Target, the addiction module toxin RelE from the Microgenomates group: MDLILSEDAEKDFLCLPKSQQAKVRKKFLALRDDPMSGKKLSGELSGYYSFRAWPYRVIYQINQTGKRIEVSAISHRQGAYK

Starting antibody Fv: VH: EVQLQQSGPVLVKPGASVKISCKASGYTFDDFIMHWVRQSNGKSLEWIGRIFTILDTISYKHNFKDKASLTVDKSSSTAYMELHSLTSEDSAVYYCARNFLDYWGQGTTLTVSS VL: QAVVTQESALTTSPGETVTLTCRSSTGAVTTGNYANWVQEKPDHLFTGLIAGTSKRNPGVPARFSGSLIGDKAALTITGAQTEDEAIYFCALRYGTLRVFGGGTKLTVL

The two are predicted to dock like this:
Amino acid sequence: MDLILSEDAEKDFLCLPKSQQAKVRKKFLALRDDPMSGKKLSGELSGYYSFRAWPYRVIYQINQTGKRIEVSAISHRQGAYK
Amino acid sequence: EVQLQQSGPVLVKPGASVKISCKASGYTFDDFIMHWVRQSNGKSLEWIGRIFTILDTISYKHNFKDKASLTVDKSSSTAYMELHSLTSEDSAVYYCARNFLDYWGQGTTLTVSS
Amino acid sequence: QAVVTQESALTTSPGETVTLTCRSSTGAVTTGNYANWVQEKPDHLFTGLIAGTSKRNPGVPARFSGSLIGDKAALTITGAQTEDEAIYFCALRYGTLRVFGGGTKLTVL
């Protein structure tokens, strides 16, 4: 399945340290092969999935009609306390 | 400071191919997005495509899919656009622009003369 | 195919506030279109002013601001200066693609 990033997700990715970029890239490749491998989210994030790339999490949706994964954000798990 | 230095002006005959370079400096050469845009005389800017080096993904405006080929040489911090089967309609100034269109190269004038 | 439309030309005076707009043929412009504003000065000098609808690039004067107004993206110059005389392009994102508008020639008299 194809994987695309929103512009927000592209910014998040480009701001990561180099070693974290490499880790997240590997996780994206794995996600393309198994889109359902993430945690299904609920509540206001219903319809979204997440997976870990410690210390970051990746928020995405699966567009079944377009047959693509749409990455919405890559955030530091502790970033909300800044 | 970020700088994008493009290769010099090119004059070619119809049917030729050309490869335009865009060398980035002023930041650590890591992964990036590089856009390519052209401006024909009397026309607005035309987005050609982009390359996102992290996922090795390329997107083209559909009318450029068979016209342009985008590549990157990370070791030299240089992005390339190869243009194929040139016609006089391809005569324009071609620009590279990085990431979110914040920094632009100086432009490369392509003249295809019959 | 999406068409992005801008005013062909606008005239303002030093110290005035002027707003340039950017319309999409596909419907209302949203933050999901990540509007860019790019300035072209003489001799093909391009500078990115605004990305992601409203984010001013480093070094861009504070008089430039980006927003959504109604169904359009907008670039507002608050207190225009003579050096702001230029052509301004907007670009809207659709998926991974971008589409430029025709450009607005701003004259500052």

The site was a mostly helical surface of RelE. It combined acidic residues (Glu7, Asp8, Glu10), hydrophobic ones (Leu5, Phe13, Leu14, Phe28) and basic ones (Lys11, Lys18, Arg25). Below, antibody residues are marked HC or LC for the heavy or light chain, and unmarked residues belong to the target. Numbering is sequential along each chain.

All structures and outcomes were predicted by computer, and none was measured. Each step edited the best design so far, called the baseline, and was compared with it.

## Step 1: HC 56 and LC 98

HC Asp56Leu in CDR-H2 and LC Arg98Phe in CDR-L3 together lowered predicted affinity sharply. HC Asp56 had formed a salt bridge with Arg25, and LC Arg98 with Glu7. Hydrophobic replacements could supply neither charge, and the variant could not be placed reliably on the target. Lost charge pairing was a plausible cause, but the share of each edit was unknown. The baseline stood.

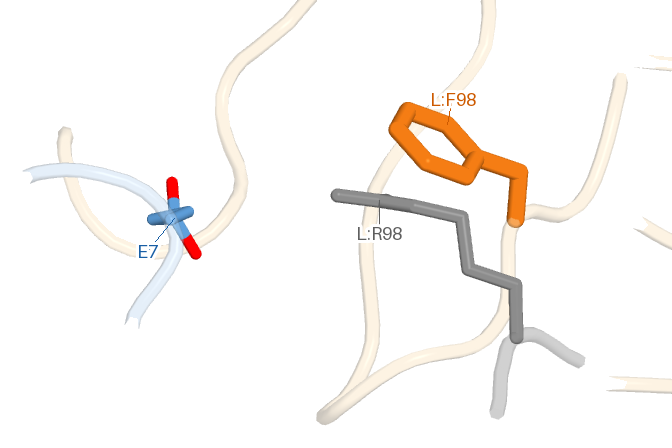
LC Arg98Phe near Glu7, with the old side chain in gray, the new one in orange and target residues in blue. Here and below, any dashes link polar atoms that lie close in one sampled model; the text counts only contacts that most of the models share.

## Step 2: HC 30 and LC 34

With HC Asp30Ser in CDR-H1 and LC Tyr34Lys in CDR-L1, the design came out far behind in the prediction. HC Asp30 had paired with Lys18, while LC Tyr34 had rested against Glu7 and Asp8 and hydrogen-bonded to the latter. Lysine might seem a natural partner for these acids, but it lacks tyrosine's flat packing surface. No dependable binding geometry emerged, and both edits were dropped.

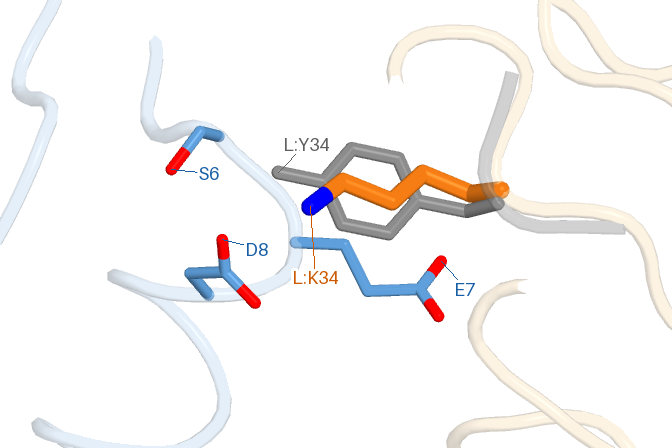
LC Tyr34Lys near Ser6, Glu7 and Asp8, with the variant laid onto the earlier pose.

## Step 3: HC 30

HC Asp30Ser alone decreased predicted affinity and was not kept. Serine still lay against Lys18 but could not form a salt bridge. Elsewhere, HC Leu55 reached Leu5, while LC Arg93 lost its salt bridge with Glu7. The lost ionic contacts probably mattered in this baseline. The milder decline also suggested that LC Tyr34Lys had contributed to the result of step 2.

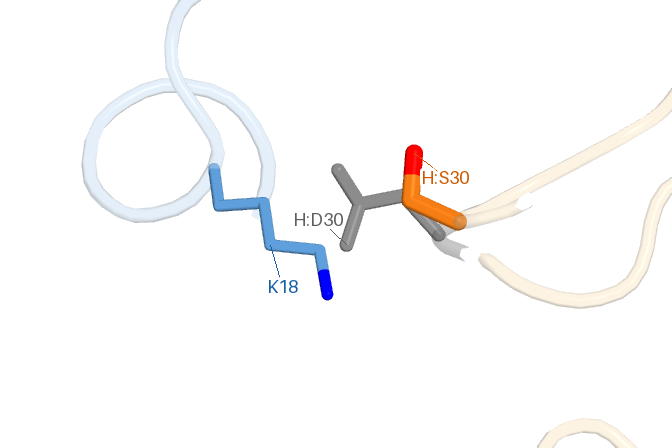
HC Asp30Ser beside Lys18.

## Step 4: HC 28 and HC 29

The CDR-H1 edits HC Thr28Ser and HC Phe29Asp came out ahead in the prediction and formed the new baseline. Neither original residue had held a consistent contact with the target. HC Ser28 made none either, HC Asp29 only grazed Lys18, and HC Asp30 actually lost its salt bridge to that lysine. The contacts did not explain the gain, although a change in loop shape or extra negative charge near Lys18 may have helped.

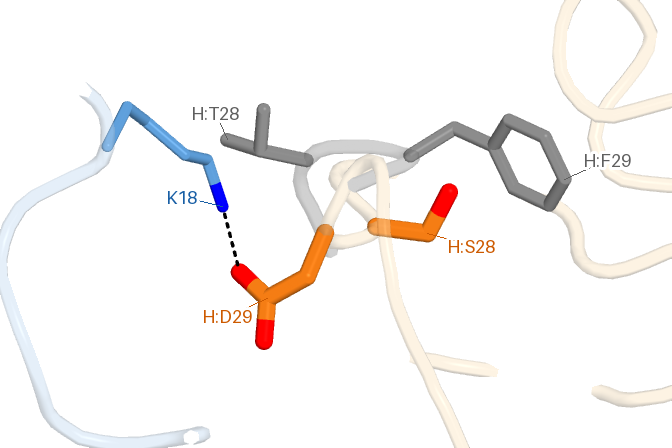
HC Phe29Asp and HC Thr28Ser near Lys18.

## Step 5: HC 52 and HC 56

Predicted affinity increased with HC Phe52Asn and HC Asp56Glu, both in CDR-H2. The phenylalanine had lain against Glu10, Phe13 and Leu14. The smaller asparagine hydrogen-bonded to Glu10, and nearby HC Ile54 gained packing against Leu5 and Leu14. Neither acid at HC 56 engaged the target consistently at this stage.

Removing the ring may have let the isoleucine settle into the hydrophobic patch, though the edits were never separated. Both were carried forward.

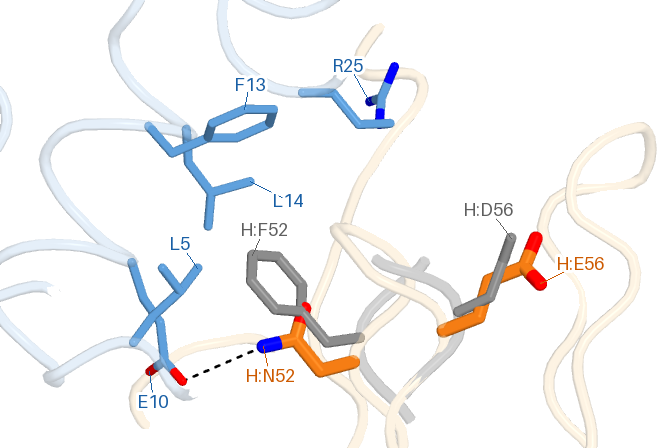
HC Phe52Asn and HC Asp56Glu with Leu5, Glu10, Phe13, Leu14 and Arg25.

## Step 6: HC 28 and LC 93

Combining HC Ser28Thr with LC Arg93Lys in CDR-L3 put the design behind in the prediction. In the current baseline, HC Ser28 made a backbone hydrogen bond to Lys18, which threonine did not retain. LC Arg93 had formed salt bridges with Glu7 and Glu10 and hydrogen-bonded to the backbone of Leu5, whereas lysine merely brushed Glu7.

Arginine's broad guanidinium group can serve several partners at once, so preserving charge alone was probably insufficient. Either edit could have contributed, and neither was kept.

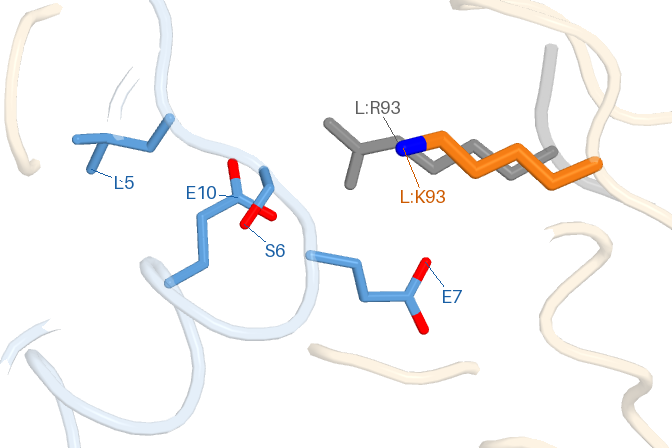
LC Arg93Lys with Leu5, Ser6, Glu7 and Glu10.

## Step 7: HC 31

HC Asp31Tyr, in CDR-H1, raised predicted affinity and entered the baseline. The aspartate had touched Phe13 and formed a salt bridge with Arg25. Tyrosine instead packed against Phe13, Gln21 and Arg25. Meanwhile, HC Glu56 took up the salt bridge with Arg25, and HC Asn99 gained contact with Leu14.

An aromatic ring can cover both another ring and the long side chains of glutamine and arginine. The edit probably succeeded by adding this packing while a different acid satisfied the arginine's charge.

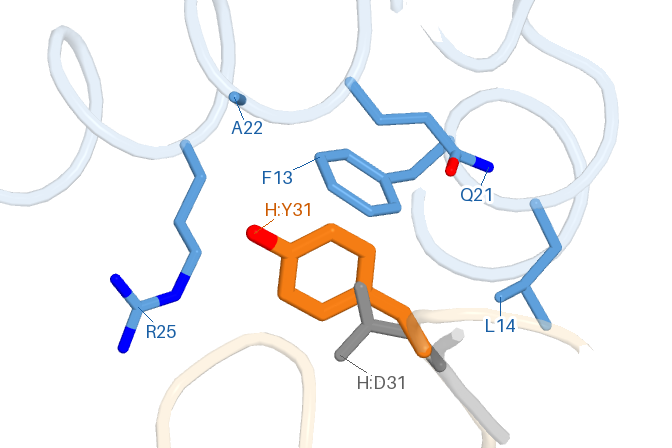
HC Asp31Tyr with Phe13, Leu14, Gln21, Ala22 and Arg25.

## Step 8: HC 52 and HC 99

HC Asn52Tyr, together with HC Asn99Val in CDR-H3, decreased predicted affinity. The tyrosine packed against Glu10 and hydrogen-bonded to it, where asparagine had by then made only light contact, and LC Thr96 reached Ile4. However, HC Val99 gave up the contact with Leu14 and only skimmed Glu10, and HC Ile54 lost Leu5 and Leu14.

A ring at HC 52 may again have kept the isoleucine from the hydrophobic patch, although the valine could also have been responsible. The baseline was retained.

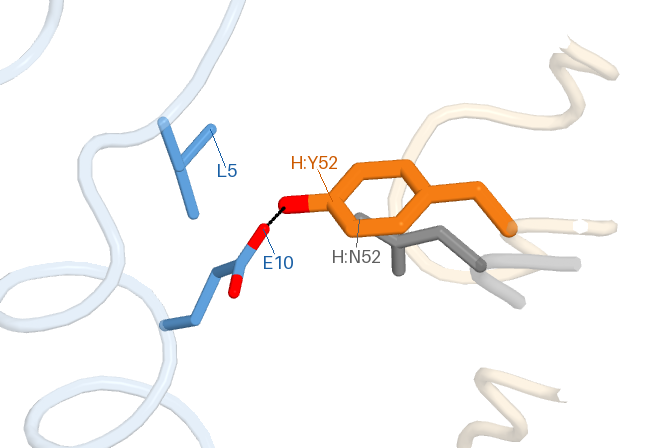
HC Asn52Tyr near Leu5 and Glu10.

## Step 9: HC 33

The single CDR-H1 edit HC Ile33Tyr came out far behind in the prediction and was discarded. Isoleucine had packed against Glu10. With tyrosine, the antibody adopted a different pose, in which the new residue touched Asp8 and Ala73 and hydrogen-bonded to Asp12. The ring probably did not fit the original space, and its new contacts did not compensate for the rearrangement.

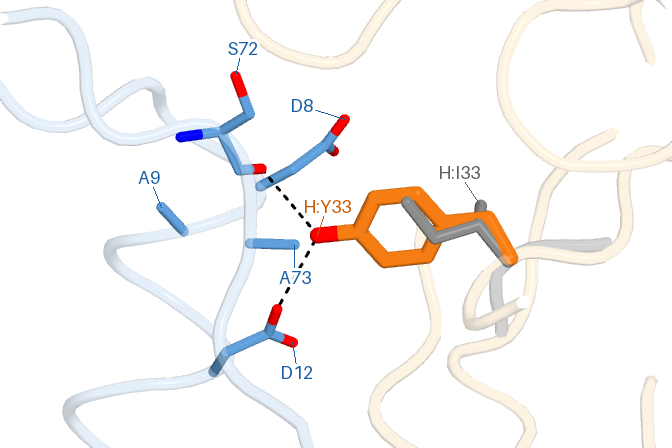
HC Ile33Tyr with Asp8, Ala9, Asp12, Ser72 and Ala73, showing the old binder laid onto the new pose.

## Step 10: LC 31 and LC 55

LC Thr31Tyr in CDR-L1 and LC Lys55Asn in CDR-L2 left predicted affinity essentially unchanged. The threonine had made no lasting contact, whereas tyrosine packed against Asp8 and hydrogen-bonded to it. At LC 55, lysine and asparagine alike only grazed Lys11. Neither the added contact nor the removal of a positive charge near Lys11 produced an evident gain, so the baseline stayed.

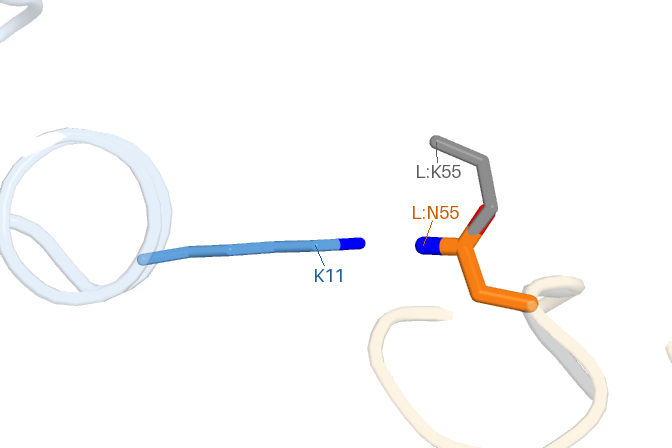
LC Lys55Asn near Lys11.

## Step 11: LC 31

On its own, LC Thr31Tyr came out level in the prediction and was not adopted. It again added packing and a hydrogen bond at Asp8, which LC Tyr34 already engaged. A hydrogen bond to an exposed carboxylate replaces one with water, which may explain why it brought so little.

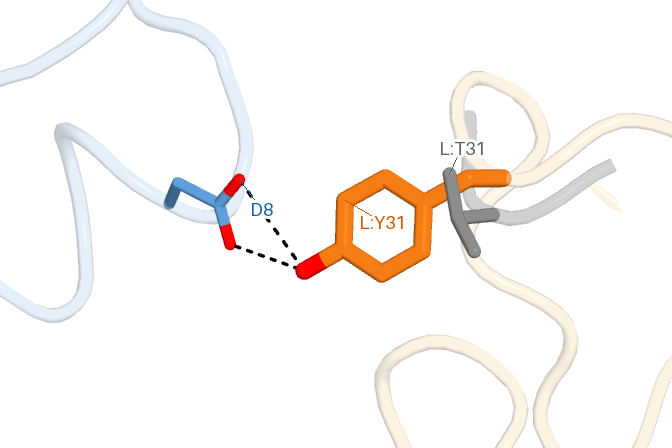
LC Thr31Tyr beside Asp8.

## Step 12: HC 30 and LC 31

Pairing HC Asp30Ser with LC Thr31Tyr made no appreciable difference to predicted affinity. The tyrosine met Asp8 as before. HC Asp30 now only brushed Lys18 and Gln21, and serine had no persistent contact. The same serine edit had been costly in step 3, but the aspartate had since lost its salt bridge and probably had little left to contribute. The baseline did not change.

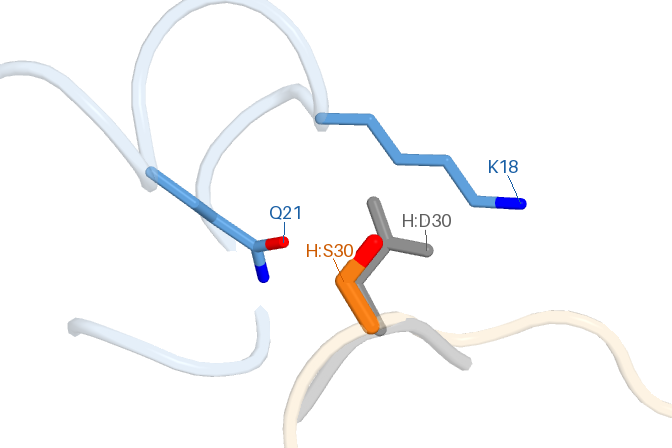
HC Asp30Ser near Lys18 and Gln21.

## Step 13: HC 32 and HC 52

Predicted affinity fell steeply with HC Phe32Tyr in CDR-H1 and HC Asn52His. The original residues had only lightly touched Leu14 and Glu10, respectively, yet the variant yielded no trustworthy pose. Those slight contacts did not account for so large a loss. Histidine may have crowded HC 52, as suspected for the other rings, or the added hydroxyl may have disturbed CDR-H1. Both edits were set aside.

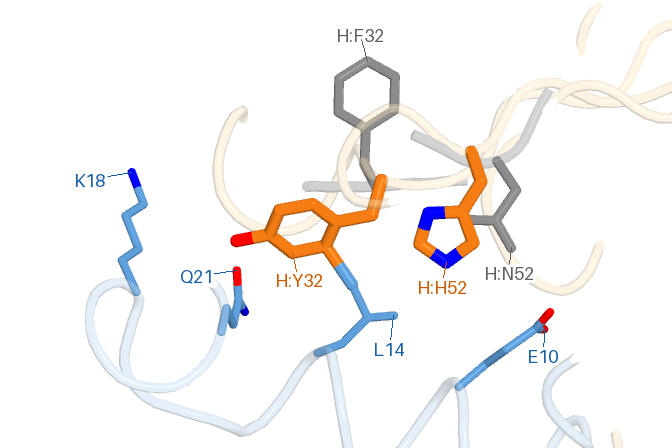
HC Phe32Tyr and HC Asn52His with Glu10, Leu14, Lys18 and Gln21.

## Step 14: HC 33

HC Ile33His left the design far behind in the prediction and was rejected. Isoleucine's packing against Glu10 gave way to a complex that could not be modelled with confidence. Histidine could in principle hydrogen-bond to glutamate, but this result and step 9 together suggested that the position needed a compact aliphatic side chain and tolerated polar rings poorly.

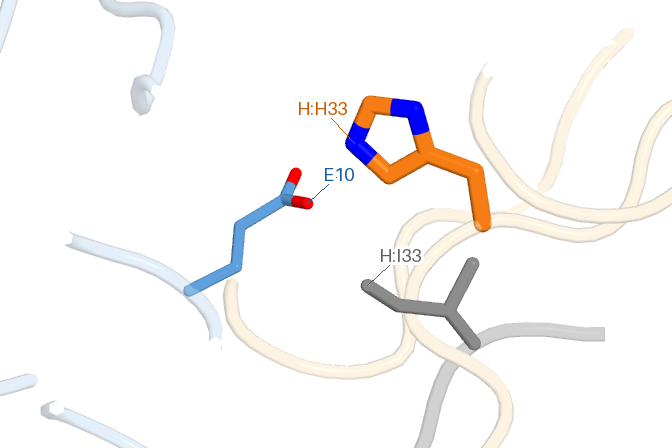
HC Ile33His near Glu10.

## Step 15: LC 55

With LC Lys55Asn alone, predicted affinity held about steady, as did the baseline. Both side chains made only glancing contact with Lys11. The position apparently lay too far toward the rim for its charge to matter, in agreement with step 10.

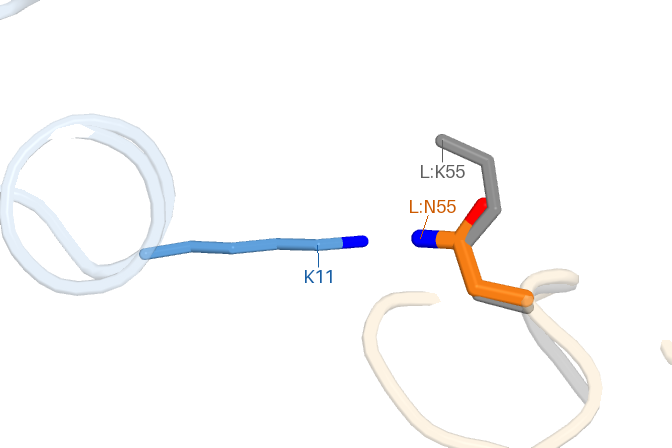
LC Lys55Asn beside Lys11.

## Step 16: HC 54 and LC 93

HC Ile54Leu in CDR-H2, combined with LC Arg93Lys, caused a large decrease in predicted affinity. Leucine kept the contact with Phe13 and the backbone hydrogen bond to Arg25 but lost Leu5 and Leu14. Lysine still paired with Glu7, but no longer with Glu10 or the Leu5 backbone.

Although HC Ile33 gained contact with Leu14, HC Leu55 lost Phe28, HC Glu56 lost Arg25, and HC Phe100 lost Glu7. These conservative edits apparently loosened much of the interface, though their separate effects were unknown. Neither was kept.

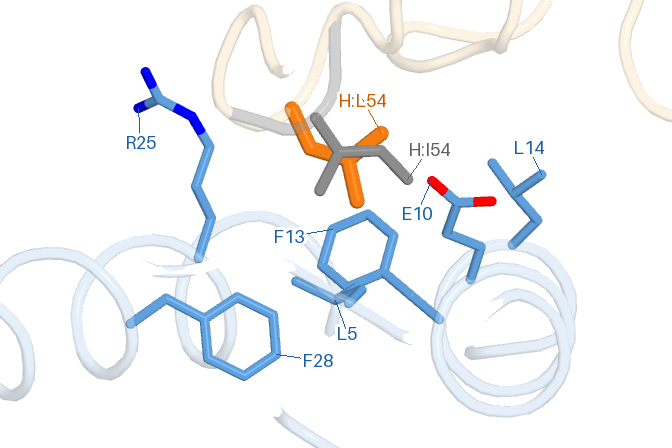
HC Ile54Leu with Leu5, Glu10, Phe13, Leu14, Arg25 and Phe28.

## The resulting design

The best design was the baseline established in step 7: VH: EVQLQQSGPVLVKPGASVKISCKASGYSDDYFIMHWVRQSNGKSLEWIGRINTILETISYKHNFKDKASLTVDKSSSTAYMELHSLTSEDSAVYYCARNFLDYWGQGTTLTVSS VL: QAVVTQESALTTSPGETVTLTCRSSTGAVTTGNYANWVQEKPDHLFTGLIAGTSKRNPGVPARFSGSLIGDKAALTITGAQTEDEAIYFCALRYGTLRVFGGGTKLTVL

It carried HC Thr28Ser, Phe29Asp, Asp31Tyr, Phe52Asn and Asp56Glu, with the LC unchanged. Its interface was modelled with confidence, and it came out far ahead of the starting antibody in the prediction.

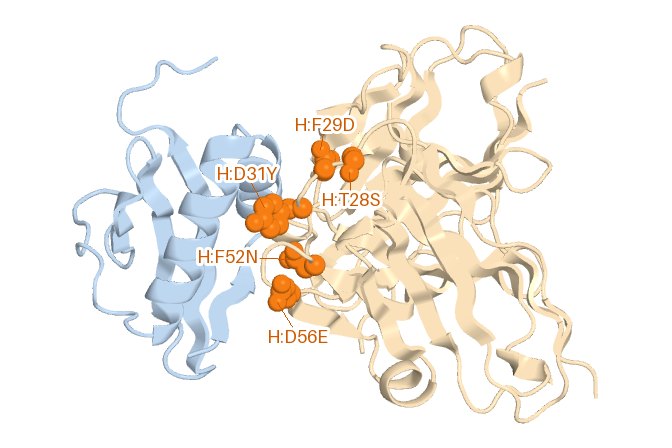
The final complex, with the target in pale blue, the binder in pale orange and side chains that differ from the start as orange spheres.

At the acidic patch, the predictions favored keeping LC Arg93, which spanned Glu7, Glu10 and the Leu5 backbone. It was flanked by HC Arg50 at Glu10, LC Arg98 at Glu7 and LC Tyr34 at Glu7 and Asp8. HC Ile33 supplied compact packing against Glu10, while HC Phe100 covered Glu7, Glu10, Lys11 and Leu14. HC Arg50 and HC Phe100 were never varied, so their roles rested on contacts alone.

At the hydrophobic patch, the favored arrangement placed HC Ile54 on Leu5, Phe13 and Leu14 and HC Leu55 on Leu3, Leu5 and Phe28, with a small polar residue at HC 52 and HC Asn99 against Leu14. Arg25 was best served by an aromatic ring at HC 31 and an acid at HC 56, and Lys18 met the backbone of HC Ser28.

The predictions argued most clearly against tyrosine or histidine at HC 33. Evidence from paired edits also counted against rings at HC 52, leucine at HC 54, lysine at LC 34 or LC 93, and hydrophobic replacements for the charges at HC 56 and LC 98. Edits at the rim, at LC 31 and LC 55, offered no predicted advantage.